Student: The target is a lipocalin-like domain-containing protein from Actinomycetes.

Target sequence: MATVRVLRVDDHDEGDSMGSNAFSDFSGTYELAGSDKYEEYLEAIDADATSRAAASGQLKIKQEGDHYTLRTTTPTETTVSQFTLGQEYVETDDRDRRTQGIGRRDGNRIIMQLRRGAVEMTVVRTLDDETLTAVFHSGNVTATRNYRRLSDG

Starting binder: MSESEFYRRLDELLEDGELRERLRKGKDKEEFIRIAKEYFPELSDEEARKYAPYLQALAAILKFEEKRQQ

Modelled complex:
Amino acid sequence: MATVRVLRVDDHDEGDSMGSNAFSDFSGTYELAGSDKYEEYLEAIDADATSRAAASGQLKIKQEGDHYTLRTTTPTETTVSQFTLGQEYVETDDRDRRTQGIGRRDGNRIIMQLRRGAVEMTVVRTLDDETLTAVFHSGNVTATRNYRRLSDG
Amino acid sequence: MSESEFYRRLDELLEDGELRERLRKGKDKEEFIRIAKEYFPELSDEEARKYAPYLQALAAILKFEEKRQQ
């Protein structure tokens, strides 16, 4: 068992055991605490209106084994990405453009590689203690956002 | 080379400080392509271009982590 964890996901021997492993689990609600160059990133990927409107939103992550749901929510807008690690998925935006993606977990990082036509996007989210740092890269733009994890996961 | 093998080997290489420093000093996409080919010489040009954006994002994370530790 020693290797399984390159700190990945999980845990999984039996149902939730006593003393759940909150820090190996990305599940939680995250409040945006800082942002740098994110508007430039949205322009670089020609983000749809919904994604632009949700940019200030709260991030909720639900991790169930290898399955992840990432939801960004403001009072008026919501975006949702769902994926299983290692499996390609497709999302459709509010202009009916299709984005192909794949998510992977590496220790305390979730790595998403996404493509819509000629637009390639890489998003890396790192969870360290109660801080989630997201880096967004496309073209010549690298943006960083940091979030504080709210107490309930 | 498979993606999972790339990430696994990258993590092993990152334990040594040499690659981490090289990434932190990288400036543009072409340099990250060169870094990919230098540390993974078996990658094709297409593969190196595929992984360079990840290395660039990782470089930004490493810079952020360094600032927090000071």

Tutor: All structures and outcomes here are computed, and no experiment supports any statement about binding.

Student: The first candidate is Y7N/Y54F. Binder Tyr7 rests against target Arg104 and Ile111, and Tyr54 against target Ile111 and Val124. How does it fare?

Tutor: It comes out behind in the prediction, with no reliable placement on the target. Asn gives up a broad aromatic face and Phe a hydroxyl, and either loss could matter.

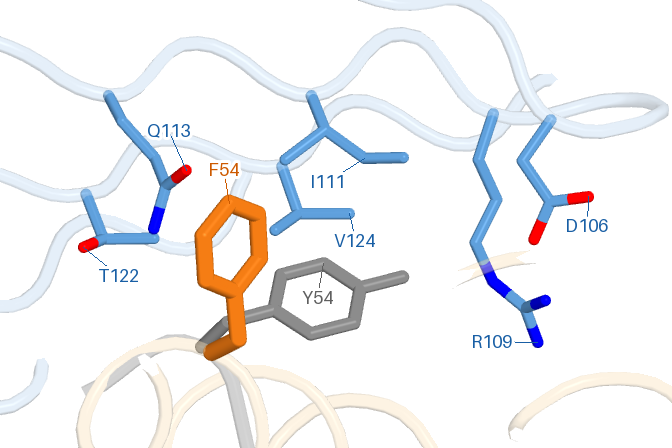
Y54F overlaid on the parent pose near target Asp106, Arg109, Ile111 and Val124, with the old side chain gray, the new one orange and target residues blue. Here and below, any dashes link polar atoms that lie close in one sampled model; the text follows the consensus of the predictions, so the two can differ.

Student: What about E3D? Binder Glu3 lies against target Arg104 and forms a salt bridge with it.

Tutor: That is a predicted loss, and the pose becomes uncertain. Asp keeps the charge but is a carbon shorter, so it may offer Arg104 too little reach or packing surface.

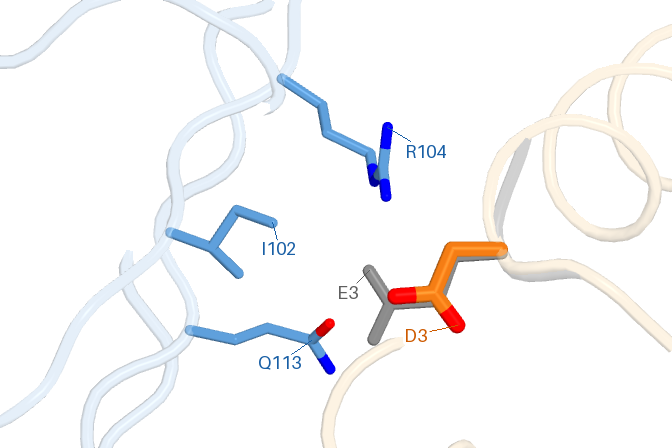
E3D overlaid on the parent pose near target Ile102, Arg104 and Gln113.

Student: D16E changes a binder loop residue with no steady target contact.

Tutor: It is computed to be unfavorable, with no dependable docking. The contacts don't explain why.

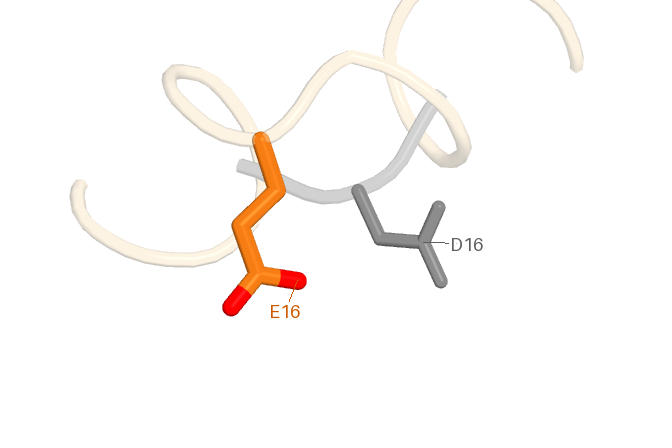
D16E, with no target residue near enough to draw.

Student: And K29Q/K50F/F64I? Binder Lys29 has no steady contact, Lys50 grazes target Gln113, and Phe64 leans on target Thr133.

Tutor: This comes out far ahead in the prediction and becomes the parent sequence. Phe50 packs against Gln113, with a backbone hydrogen bond to it as well. Ile64 sits on target Thr144, binder Arg68 gains a hydrogen bond to Thr133, and Gln29 stays free. A ring at 50 and a compact side chain at 64 may fit the target's strands better, but neither is tested alone.

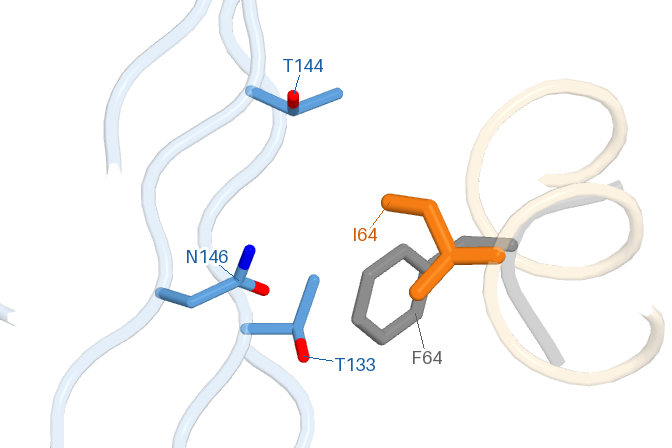
F64I beside target Thr133, Thr144 and Asn146.

Student: In E46Q/P53R/I64M, binder Glu46 has no regular partner, Pro53 contacts target Thr122, and Ile64 contacts target Thr144.

Tutor: The prediction is essentially unchanged, so the parent sequence stays. The pose shifts: Arg53 hydrogen-bonds to target Gln113 and Thr122 and forms a salt bridge with target Glu120, while Met64 spans Thr133 and Thr144. Binder Arg68 loses its bond to Thr133, so gains and losses may cancel.

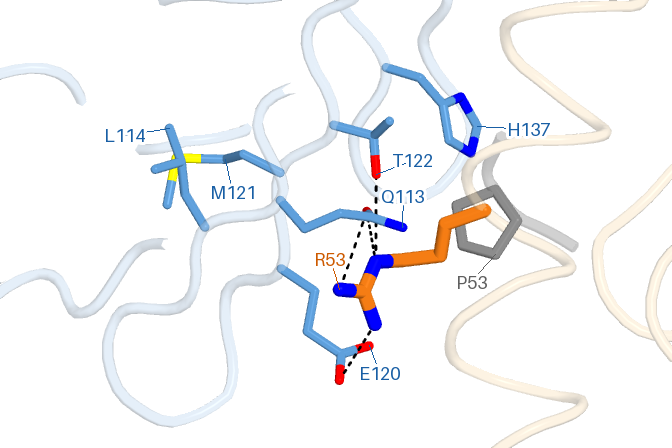
P53R near target Gln113, Glu120, Thr122 and His137.

Student: What does Q56N do? Binder Gln56 both packs against target His137 and hydrogen-bonds to it.

Tutor: It brings a predicted loss. Asn56 keeps the hydrogen bond but not the packing, which suggests that the shorter amide fits His137 less well.

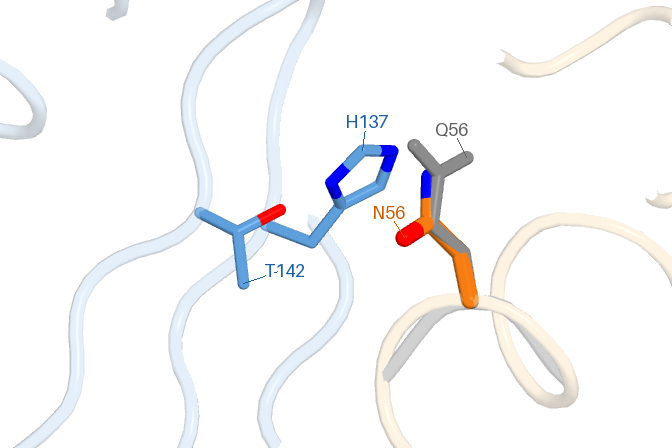
Q56N beside target His137 and Thr142.

Student: S4Q/Q56N pairs that mutation at target His137 with one at binder Ser4, which has no lasting contact.

Tutor: The pair comes out behind in the prediction. Gln4 finds no steady partner, and Asn56 now packs on His137 without the hydrogen bond. Binder Tyr54 gains a bond to target Asp106 and Leu58 meets target Arg109, apparently without compensating.

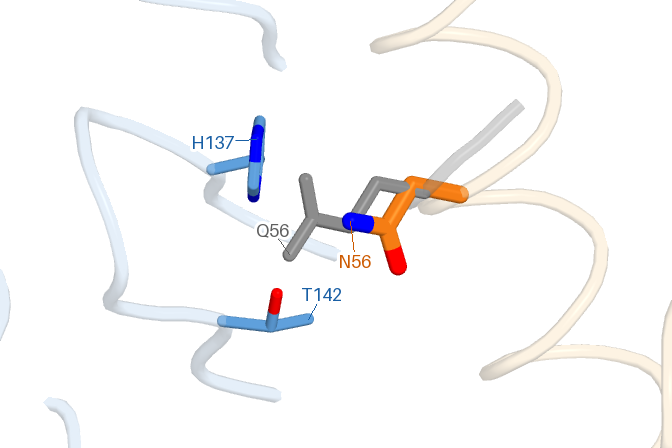
Q56N with target His137 and Thr142.

Student: How about S2G/Y54F? Binder Ser2 has no stable contact, and Tyr54 covers target Ile111 and Val124.

Tutor: A large predicted loss results, with no trustworthy pose. Both candidates carrying Phe54 fall behind, which points to the hydroxyl, though each has a second mutation.

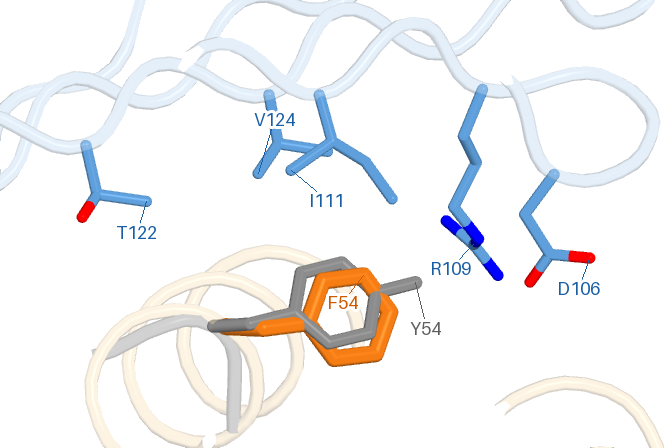
Y54F overlaid on the parent pose near target Asp106, Arg109, Ile111 and Val124.

Student: E3I/Y51N replaces binder Glu3, the salt-bridge partner of target Arg104, and Tyr51, which makes no steady contact.

Tutor: This is computed to be favorable and is the new parent sequence. The pose shifts, and Ile3 packs on target Arg104 and Leu7, with a backbone hydrogen bond to target Arg8. Asn51 brushes Leu7. Binder Asp11 gains a salt bridge to target Arg109, while binder Glu47 and Phe50 reach target Leu7 and Val6, respectively. The salt bridge at position 3 therefore seems dispensable. Packing along the carbon chain of Arg104 may matter more, which would also fit the Asp3 result, though Asn51 could contribute.

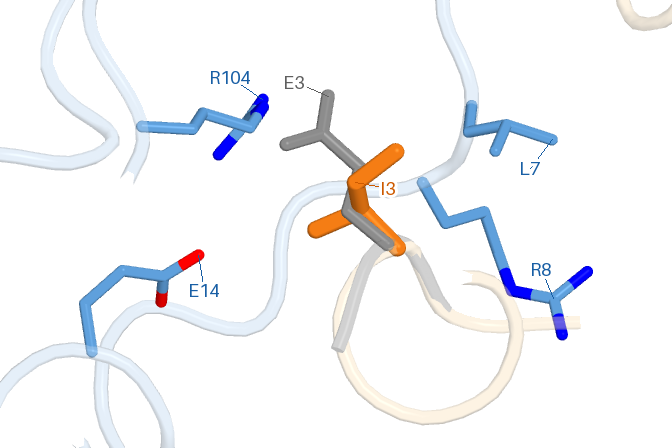
E3I near target Leu7, Arg8, Glu14 and Arg104, with the old binder laid onto the new pose.

Student: What of P53N/Q56N, where binder Pro53 sits on target Thr122 and Gln56 engages target His137?

Tutor: It comes out far behind in the prediction. Asn53 hydrogen-bonds to target Glu120 and touches His137, and both Asn56 and binder Gln29 hydrogen-bond to His137, with Asn56 packing there too. However, the salt bridge from binder Asp11 disappears, as do the Glu47 and Phe50 contacts with target Leu7 and Val6. Local bonds may come at the expense of the wider fit.

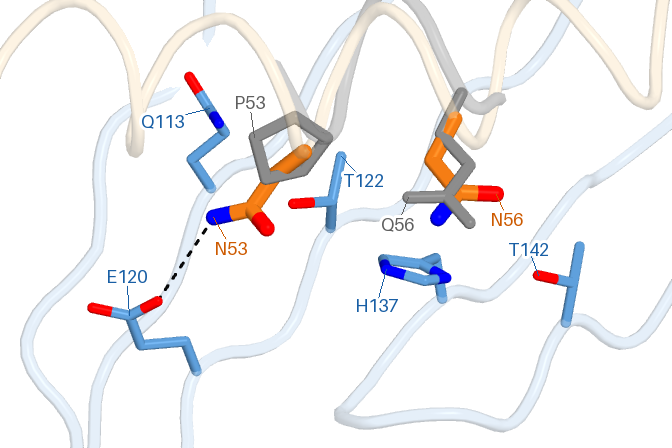
P53N and Q56N near target Glu120, Thr122 and His137.

Student: Take D11E/A60D. Binder Asp11 pairs with target Arg109 while lying near the like-charged target Asp106, and Ala60 rests on target Val135.

Tutor: That is computed to be strongly unfavorable. Glu11 loses the salt bridge but remains near Asp106. Asp60 only skims Val135 and target Thr142, and binder Ala57 loses its contact with Val135. A carboxylate probably suits this hydrophobic spot poorly, but either mutation could account for the drop.

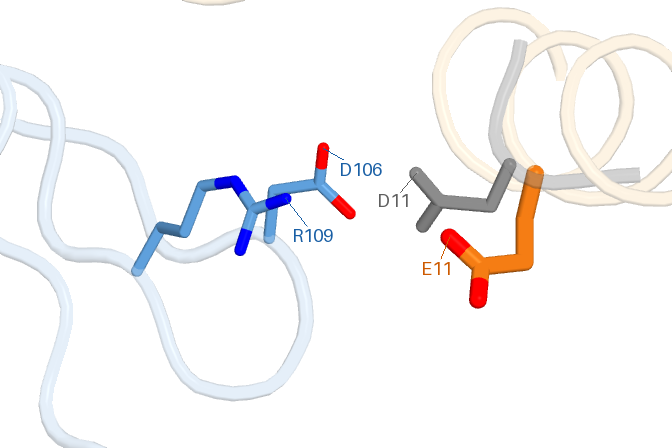
D11E beside target Asp106 and Arg109.

Student: L58A trims binder Leu58, which lies against target Arg109.

Tutor: The predicted loss is large, and the binder has no convincing placement. Leucine may be needed to cover the arginine's carbon chain, to support the binder's own fold, or both.

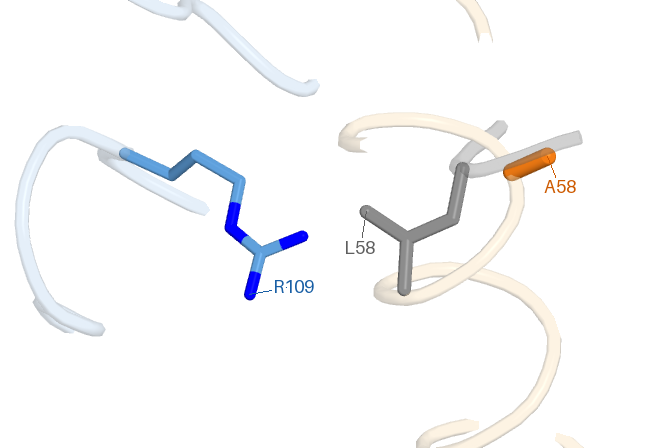
L58A beside target Arg109.

Student: And E46D/I64A/R68I? Binder Glu46 grazes target Arg5, Ile64 packs on target Thr133 and Thr144, and Arg68 hydrogen-bonds to Thr133.

Tutor: It comes out far behind in the prediction, without a reliable pose. Ala has less surface to offer the threonines, and an Ile side chain cannot hydrogen-bond, so this end of the helix plausibly loses its hold. The effects can't be separated.

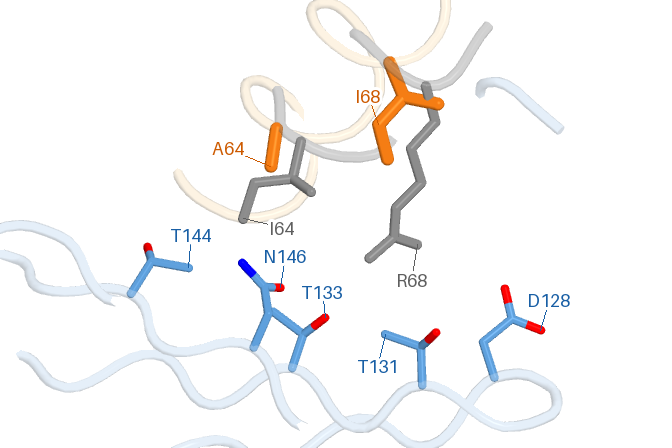
I64A and R68I near target Thr133, Thr144 and Asn146.

Student: What about S4Q alone? Binder Ser4 now lightly touches target Asp10 and Glu14.

Tutor: It gives a predicted gain and is carried into the parent sequence. Gln4 just brushes target Arg105, while binder Ile3, Glu47 and Phe50 let go of target Leu7 and Val6. The contacts don't explain the gain, but they suggest that the target's N-terminal stretch is optional. The earlier loss with Gln4 involved Asn56 and a different parent sequence.

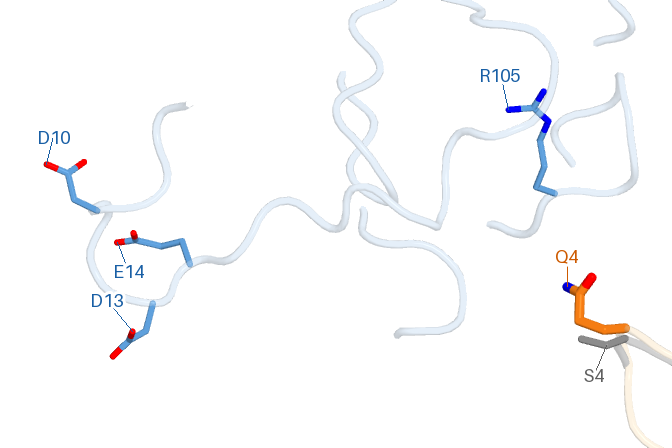
S4Q near target Asp10, Asp13, Glu14 and Arg105.

Student: In A52G/Q56N/L62F, binder Ala52 and Leu62 have no steady target contact, and Gln56 holds target His137.

Tutor: The set is computed to be highly unfavorable, and docking is uncertain. Besides the shorter amide at 56, glycine could loosen the helix and phenylalanine could crowd the binder's interior.

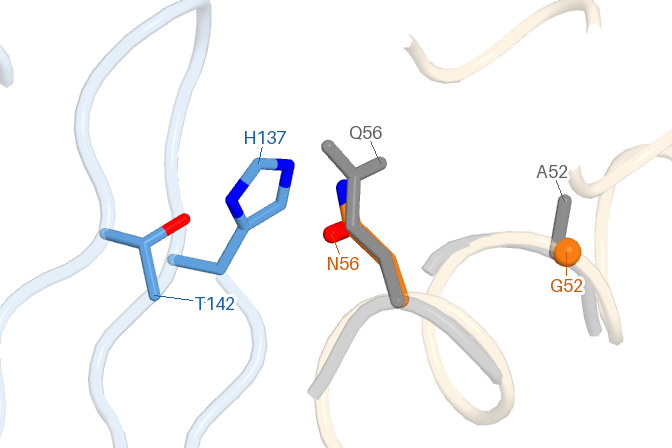
A52G and Q56N overlaid on the parent pose near target His137 and Thr142.

Student: E21R/Q56N changes binder Glu21, which has no regular target partner, along with Gln56 at target His137.

Tutor: There is a large predicted loss. The pose moves, Arg21 stays unpaired, and Asn56 touches His137 without a hydrogen bond. That fits the result for Asn56 alone, though the charge reversal may add to it.

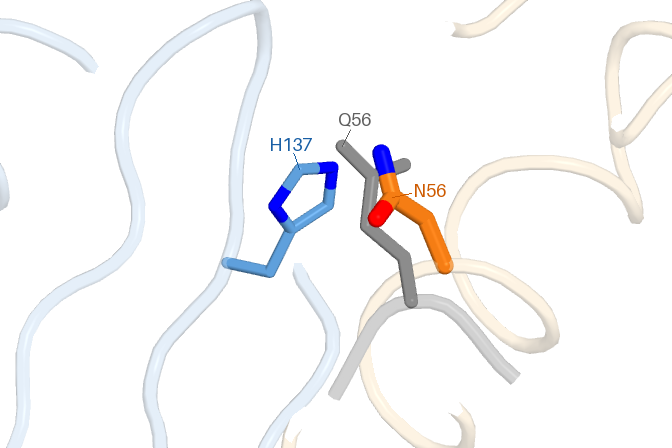
Q56N beside target His137.

Student: How does Y54M/I64N fare? Binder Tyr54 hydrogen-bonds to target Asp106 and Arg109 and packs on target Asp106, Ile111 and Val124. Binder Ile64 rests on target Thr144.

Tutor: It comes out far behind in the prediction, with no settled pose. Met lacks both the ring and the hydroxyl, and Asn makes a nonpolar contact polar, so either site could be weakened.

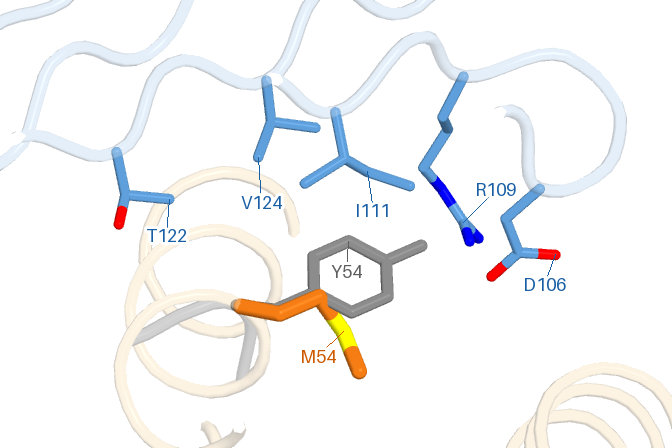
Y54M overlaid on the parent pose near target Asp106, Arg109, Ile111 and Val124.

Student: Which design is best overall?

Tutor: The one carrying E3I/S4Q/K29Q/K50F/Y51N/F64I. It comes out far ahead of the starting binder in the prediction, and its interface is modelled with confidence.

Final sequence: MSIQEFYRRLDELLEDGELRERLRKGKDQEEFIRIAKEYFPELSDEEARFNAPYLQALAAILKIEEKRQQ

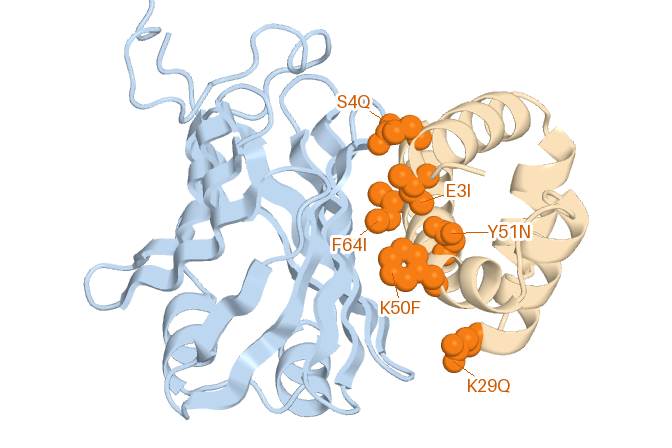
The final complex, with the target pale blue, the binder pale orange and side chains that differ from the start as orange spheres.

Student: What does this target want from a binder?

Tutor: The predictions favor the binder's first and fourth helices lying across the target's strands. At the center, binder Tyr54 offers a ring to target Ile111 and Val124 and a hydroxyl to target Asp106 and Arg109. Nonpolar binder Ala57, Ala60 and Ile61 cover the patch formed by target Val124 and Val135. Single mutations support a long amide at binder position 56 for target His137, a leucine at 58 against target Arg109, and Gln at 4.

With less direct evidence, the predictions favor binder Ile3 and Tyr7 against target Arg104, Asp11 paired with target Arg109, and Phe50 on target Gln113. Further along, they favor a medium-sized hydrophobic residue at binder position 64 on target Thr144, and binder Arg68 hydrogen-bonding to target Thr133 and Asn146.

They disfavor Asp at binder position 3, Glu at 16, and shortening Gln56 or Leu58. Judging from combined mutations only, it also seems best to avoid replacing Tyr54, putting a charge at 60, or making 64 small or polar.